Researcher: How does a small helical binder cover a patch of aromatic and aliphatic side chains that also holds polar and charged groups? The site belongs to an integrase from Bacillaceae.

Target: MNFGYIRISSKQQNEKRQIESLLEKGILKENIYIDKQSGKNFDRPAYQELKSKVQPGDTIYFHEIDRFARNFAEGKEEVDFYSRMSVQLIFLDMEYLNSMMTHDDVITRAFGHMQVLMHLAIAEKEREKMKKRQDEGIALAQKSGVKFGRPKVYGDSGTKLQKAIDMYLNREANVPQITAITGISKTTLYRRMKELGIKRED

Starting 80-residue minibinder: QDEEFNEILIEVLDEIIEFVEDQEDDDDDPDILEEFIKELQELKQELRSGDIGPDEVLEKLQELIARYMRRRREFKARLQ

Predicted starting complex, target first:
Amino acid sequence: MNFGYIRISSKQQNEKRQIESLLEKGILKENIYIDKQSGKNFDRPAYQELKSKVQPGDTIYFHEIDRFARNFAEGKEEVDFYSRMSVQLIFLDMEYLNSMMTHDDVITRAFGHMQVLMHLAIAEKEREKMKKRQDEGIALAQKSGVKFGRPKVYGDSGTKLQKAIDMYLNREANVPQITAITGISKTTLYRRMKELGIKRED
Amino acid sequence: QDEEFNEILIEVLDEIIEFVEDQEDDDDDPDILEEFIKELQELKQELRSGDIGPDEVLEKLQELIARYMRRRREFKARLQ
């Protein structure tokens, strides 16, 4: 049986697109499991239900590989589990691996899974680099006496400007720190805030 | 480079080597298999020495797997 899994972030506006991608693969809507991440709650009750239902020979379609696991250690545990269960994994954002992961040959399937693990390791490092830049910006702001909250997680490059504006308005960092973290120049930040009518008390 | 990150990548490479050694079979060409394992061991050494980064490791691994699978297919076709 073919199942689908998606996890929708409260900050993302692509939930319809994710569902449609799974429907286009012929997955029945009743076999699509959906988790919605809310704030700091990373529970995945729909994923756990799906995991408890799968049987040998079933296939799970994931919309994105980075929604499969939060970190490398979790990803390795899940890959090992499904491999022992003879459950196939398909990642819609990794189409070049899918022919390997559905292959009849055991060795070919194993290479597909191992490349999935390599991608998860690289993705974890990129997340750690982003967090380190944000923490350095927070530390500089705290030395200046500015009260500071945890930075939000942002999606694609189109949200770098929104991240910069949010950091400015919430006093999460000073302008030099904001430009270093987001790559948005001081000139661009002030210009776009003026265009949007955004103001802050000095 | 982050030492913890490199150890994760080395863990993946070790699992590939261990898997391939466990799958050694009379129907496989031992020379193709042995060369693949040697190339993976060399890749691990390059990563530990800092000669390559994560994107380079992924690219090289994909090339090694593709070459191994092609040579394995060609060898099995000759057995028929």

Modeller: Every structure and effect on binding here is computed, not measured. The binder meets the patch mainly through its first and third helices.

Researcher: The first round mutates the binder's third helix with p.Glu56Gln. What happens?

Modeller: Glu56 has no steady target contact. Computed binding stays level, and glutamine finds no partner either, so the starting design stays.

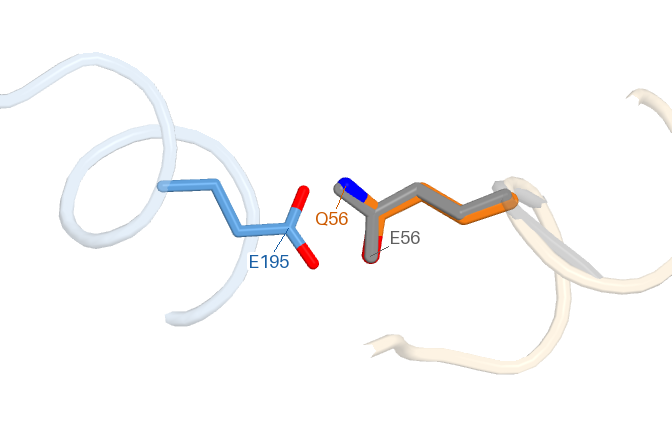
Close-up of p.Glu56Gln with target Glu195, showing the old side chain gray, the new one orange and target residues blue. Throughout, dashed lines are the polar contacts of just the one model drawn; the text goes by what most predictions agree on, which may be fewer bonds.

Researcher: And p.Glu11Trp + p.Val12Ser, in the first helix?

Modeller: Glu11 grazes target Phe72 and Lys76, while Val12 rests against target Phe72 and Met118. The pair is expected to reduce affinity and is dropped. No reliable pose emerges. Serine may suit that greasy spot poorly, but tryptophan could also be responsible.

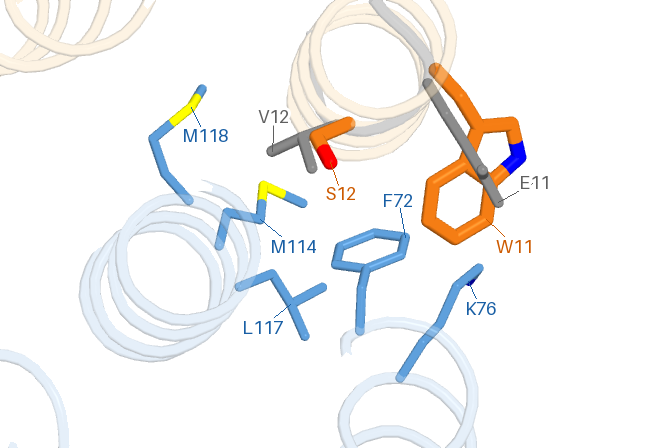
Mutations p.Glu11Trp + p.Val12Ser with target Phe72, Lys76 and Met118.

Researcher: What about p.Glu63Gln?

Modeller: Glu63, in the third helix, makes no lasting contact. Predicted affinity is essentially unchanged, so glutamate stays. Glutamine also misses the target, while binder Asp55 comes near the like-charged target Glu126.

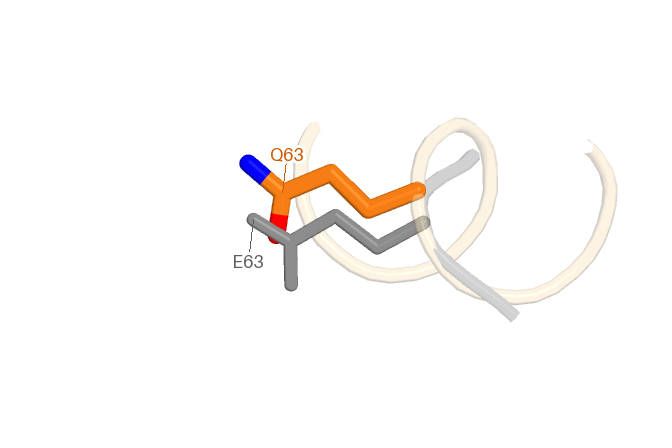
Mutation p.Glu63Gln, with no target residue near enough to draw.

Researcher: How does p.Phe19Asn fare?

Modeller: The first-helix ring lies against target Ile107, Ala110 and Met114. The variant is equivalent by the score and is not kept. Asparagine retains only Ala110, suggesting that the ring adds little in this pose.

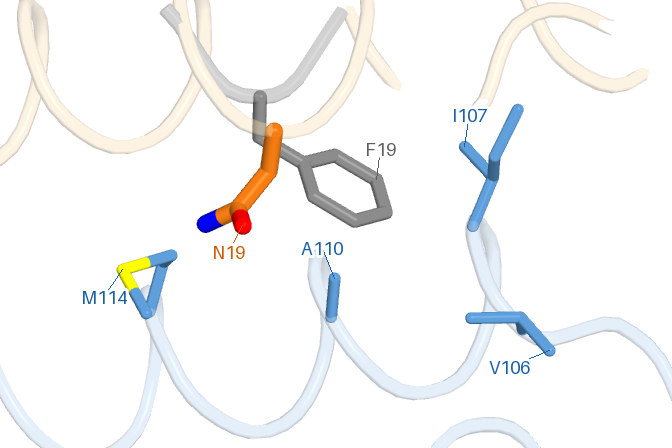
Mutation p.Phe19Asn with target Val106, Ile107, Ala110 and Met114.

Researcher: And p.Leu13Ala + p.Leu58Arg?

Modeller: Both leucines touch target Met118, from the first and third helices respectively, and Leu58 also meets target His119 and Ile122. Computed binding goes down, so both stay. The pose is uncertain. Lost hydrophobic packing or a buried charge could explain the decline.

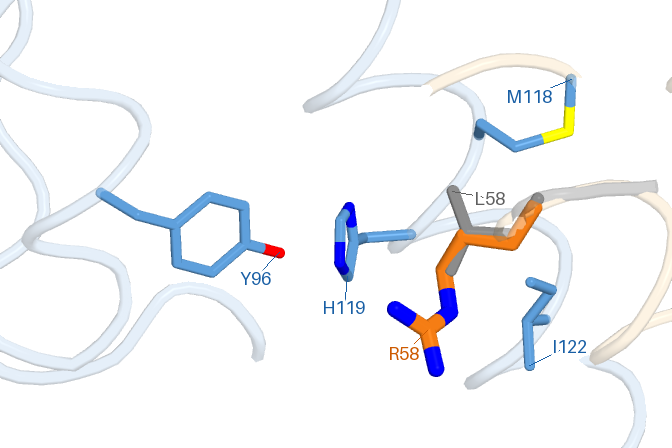
Mutation p.Leu58Arg with target Tyr96, Met118, His119 and Ile122.

Researcher: What comes of p.Glu11Tyr + p.Phe36Tyr?

Modeller: Glu11 skims target Phe72 and Lys76, and Phe36 reaches from the second helix to target Phe111. This variant is inferior by the score and is discarded. Without a trustworthy pose, contacts cannot say why.

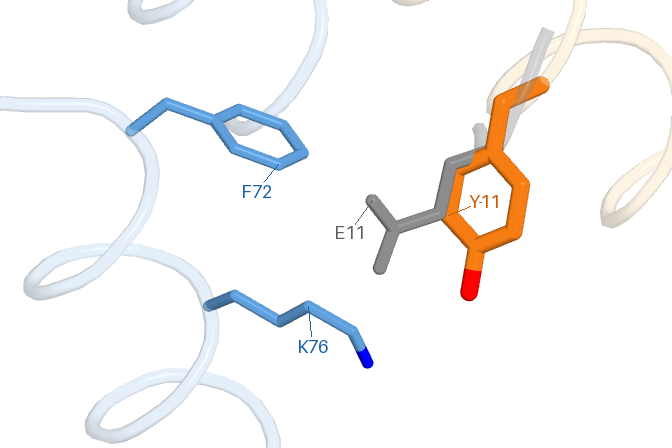
Mutation p.Glu11Tyr with target Phe72 and Lys76.

Researcher: And p.Glu11Tyr alone?

Modeller: Replacing that same lightly touching glutamate leaves computed binding about level, so it is not adopted, although tyrosine settles against target Phe72 and Lys76. This implicates p.Phe36Tyr in the previous loss, alone or in combination, perhaps because its hydroxyl is costly to bury.

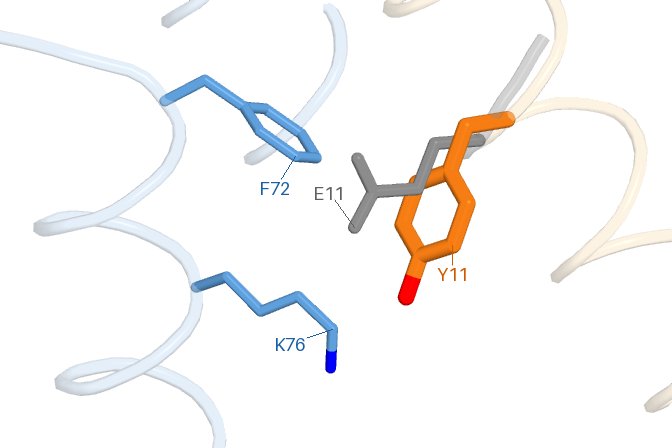
The single mutation p.Glu11Tyr with target Phe72 and Lys76.

Researcher: What does p.Leu61Ser + p.Gln62Arg do in the third helix?

Modeller: Leu61 sits against target Met118, and Gln62 brushes target Tyr96, Gln115 and His119. Computed binding goes up sharply, making this the best design so far. Ser61 hydrogen-bonds to target Gln115 and touches Phe111, while Arg62 lies against target Tyr96.

The pose shifts too: binder Val20 moves from target Phe111 to Ile107, and binder Phe19 leaves target Met114. A smaller residue that satisfies the target's amide may let the helices reseat, but neither mutation can be credited separately.

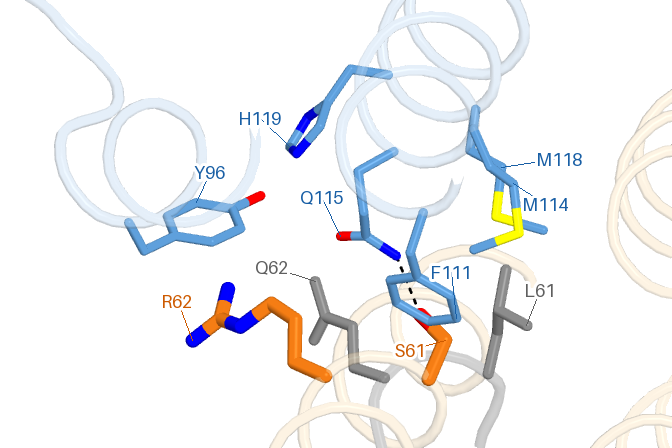
Mutations p.Leu61Ser + p.Gln62Arg with target Tyr96, Phe111, Gln115 and Met118.

Researcher: Building on that, what about p.Ile8Val + p.Met69Tyr?

Modeller: Ile8 in the first helix touches target Phe72, and Met69 in the third touches target Thr108. The pair is expected to reduce affinity greatly and is dropped. Valine keeps its partner, but tyrosine moves to the target's loop at His103 and Asp105. The ring may fit poorly there, though valine's smaller size could also matter.

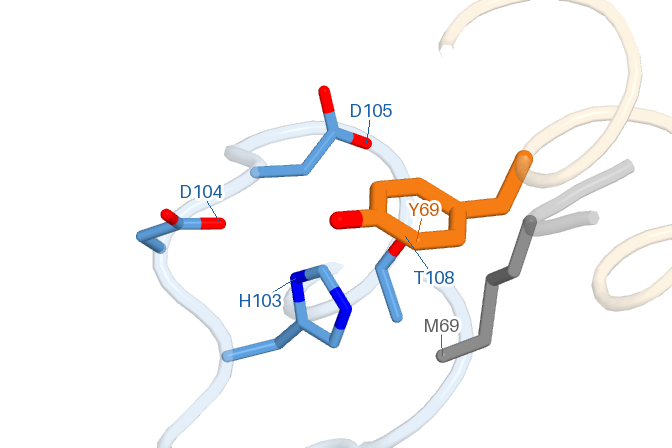
Mutation p.Met69Tyr with target His103, Asp104, Asp105 and Thr108.

Researcher: And p.Phe19Tyr?

Modeller: Phe19 now covers target Val106, Ile107 and Ala110. Tyrosine is far inferior by the score and is not kept. It loses Ile107, possibly because this nonpolar patch accommodates a hydroxyl badly.

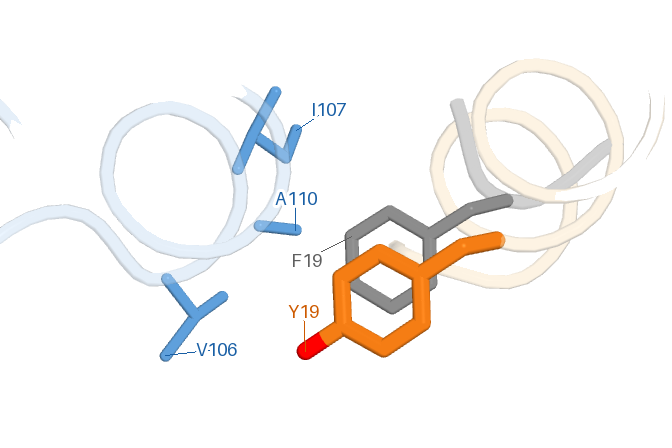
Mutation p.Phe19Tyr with target Val106, Ile107 and Ala110.

Researcher: How about a round with p.Ile8Leu + p.Glu15Asp?

Modeller: Ile8 contacts target Phe72, and Glu15, along the same helix, forms a salt bridge with target Lys76. Expected affinity holds steady, and neither mutation carries forward. Both interactions survive, probably because each side chain keeps its chemical character.

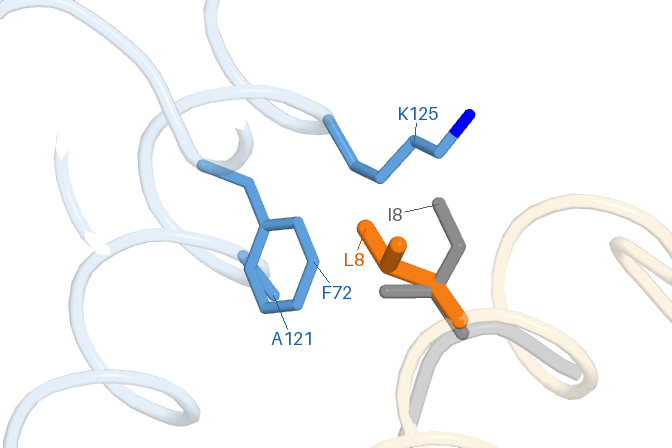
Mutation p.Ile8Leu with target Phe72, Ala121 and Lys125.

Researcher: What follows from p.Leu9Val + p.Ile65Pro?

Modeller: Leu9 leans on target Met118, and Ile65 on target Met100 and Phe111. Computed binding goes down, so the pair is set aside. Valine scarcely reaches Met118, proline keeps only Phe111, and binder Phe5, Leu13 and Val20 lose packing. Shorter reach and proline's distortion of the third helix are both plausible causes.

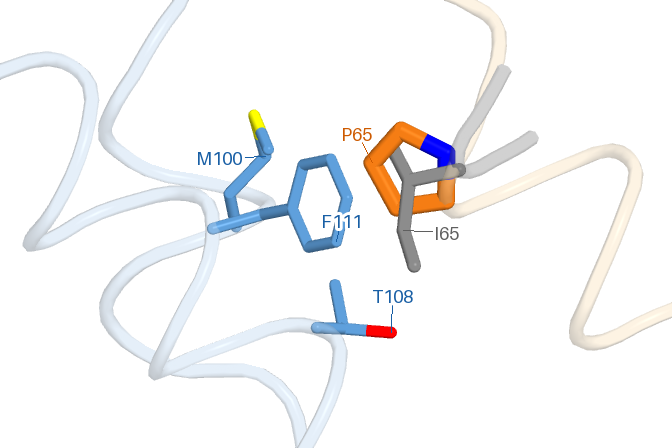
Mutation p.Ile65Pro with target Met100, Thr108 and Phe111.

Researcher: And p.Val12Leu?

Modeller: Val12 now sits among target Phe72, Met114, Leu117 and Met118. The mutation is expected to enhance affinity and joins the best design so far. Leucine keeps those partners except Met114, and binder Asp2 gains packing against target Lys125. The larger side chain may fill the hydrophobic space better, though the contacts alone do not establish that.

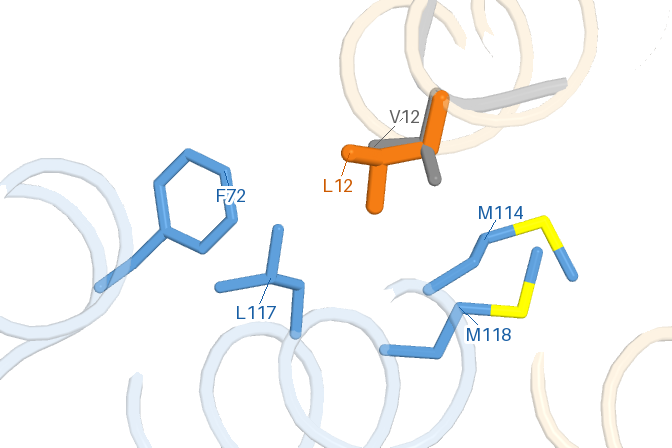
Mutation p.Val12Leu with target Phe72, Met114, Leu117 and Met118.

Researcher: What does p.Ile65Leu change?

Modeller: Ile65 still touches target Met100 and Phe111. The designs are comparable by the score, so isoleucine stays. Leucine trades Met100 for target Thr108. Hydrogen bonds to target Gln115 appear while binder Tyr68 loses its bond to target Asp105, so gains and losses may cancel.

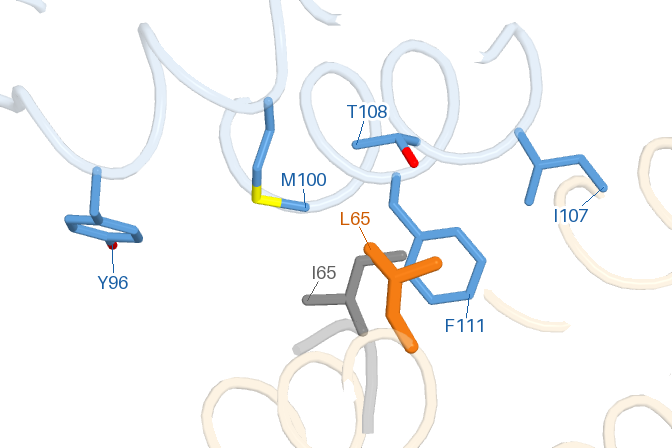
Mutation p.Ile65Leu with target Met100, Thr108 and Phe111.

Researcher: And p.Phe19Asn on this background?

Modeller: Phe19 rests on target Val106, Ile107 and Ala110. Computed binding goes down steeply, and phenylalanine stays. Asparagine only grazes Ala110, and binder Leu40 and Ser61 lose target Phe111. The same mutation is neutral in the starting design, so the shifted pose seems to depend more on this ring.

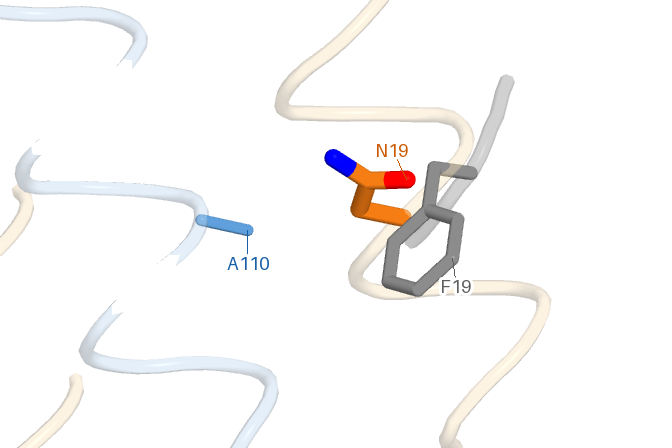
Mutation p.Phe19Asn with target Ala110.

Researcher: Which design is best overall?

Modeller: The one carrying p.Val12Leu + p.Leu61Ser + p.Gln62Arg, which is far superior to the start by the score and has a confidently predicted interface.

Final sequence: QDEEFNEILIELLDEIIEFVEDQEDDDDDPDILEEFIKELQELKQELRSGDIGPDEVLEKSRELIARYMRRRREFKARLQ

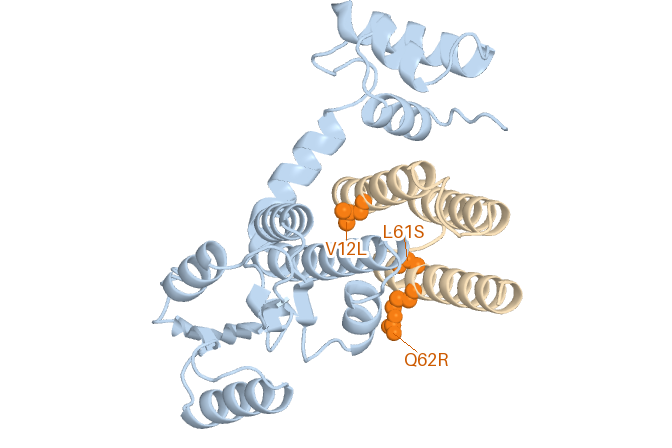
The final complex, with the target pale blue, the binder pale orange and side chains that differ from the start as orange spheres.

Researcher: So what does this target want from a binder?

Modeller: The predictions favor broad hydrophobic coverage with well-placed polar partners. On the binder, that means Leu12 against target Phe72, Leu117 and Met118, and Phe19 over target Val106, Ile107 and Ala110. Binder Leu9, Leu13 and Leu58 surround target Met118, while binder Phe36 and Ile65 cover target Phe111. Ser61 and Arg62 are favored together, facing target Gln115 and Tyr96. Salt bridges join binder Asp2, Glu15 and Arg72 to target Lys125, Lys76 and Asp105, respectively.

In this pose, the predictions disfavor asparagine or tyrosine at binder position 19. Less certainly, since those mutations come in pairs, they argue against smaller or more polar residues on the other hydrophobic contacts, proline at 65 and tyrosine at 69. Neutralizing glutamates that do not touch the target brings no expected gain.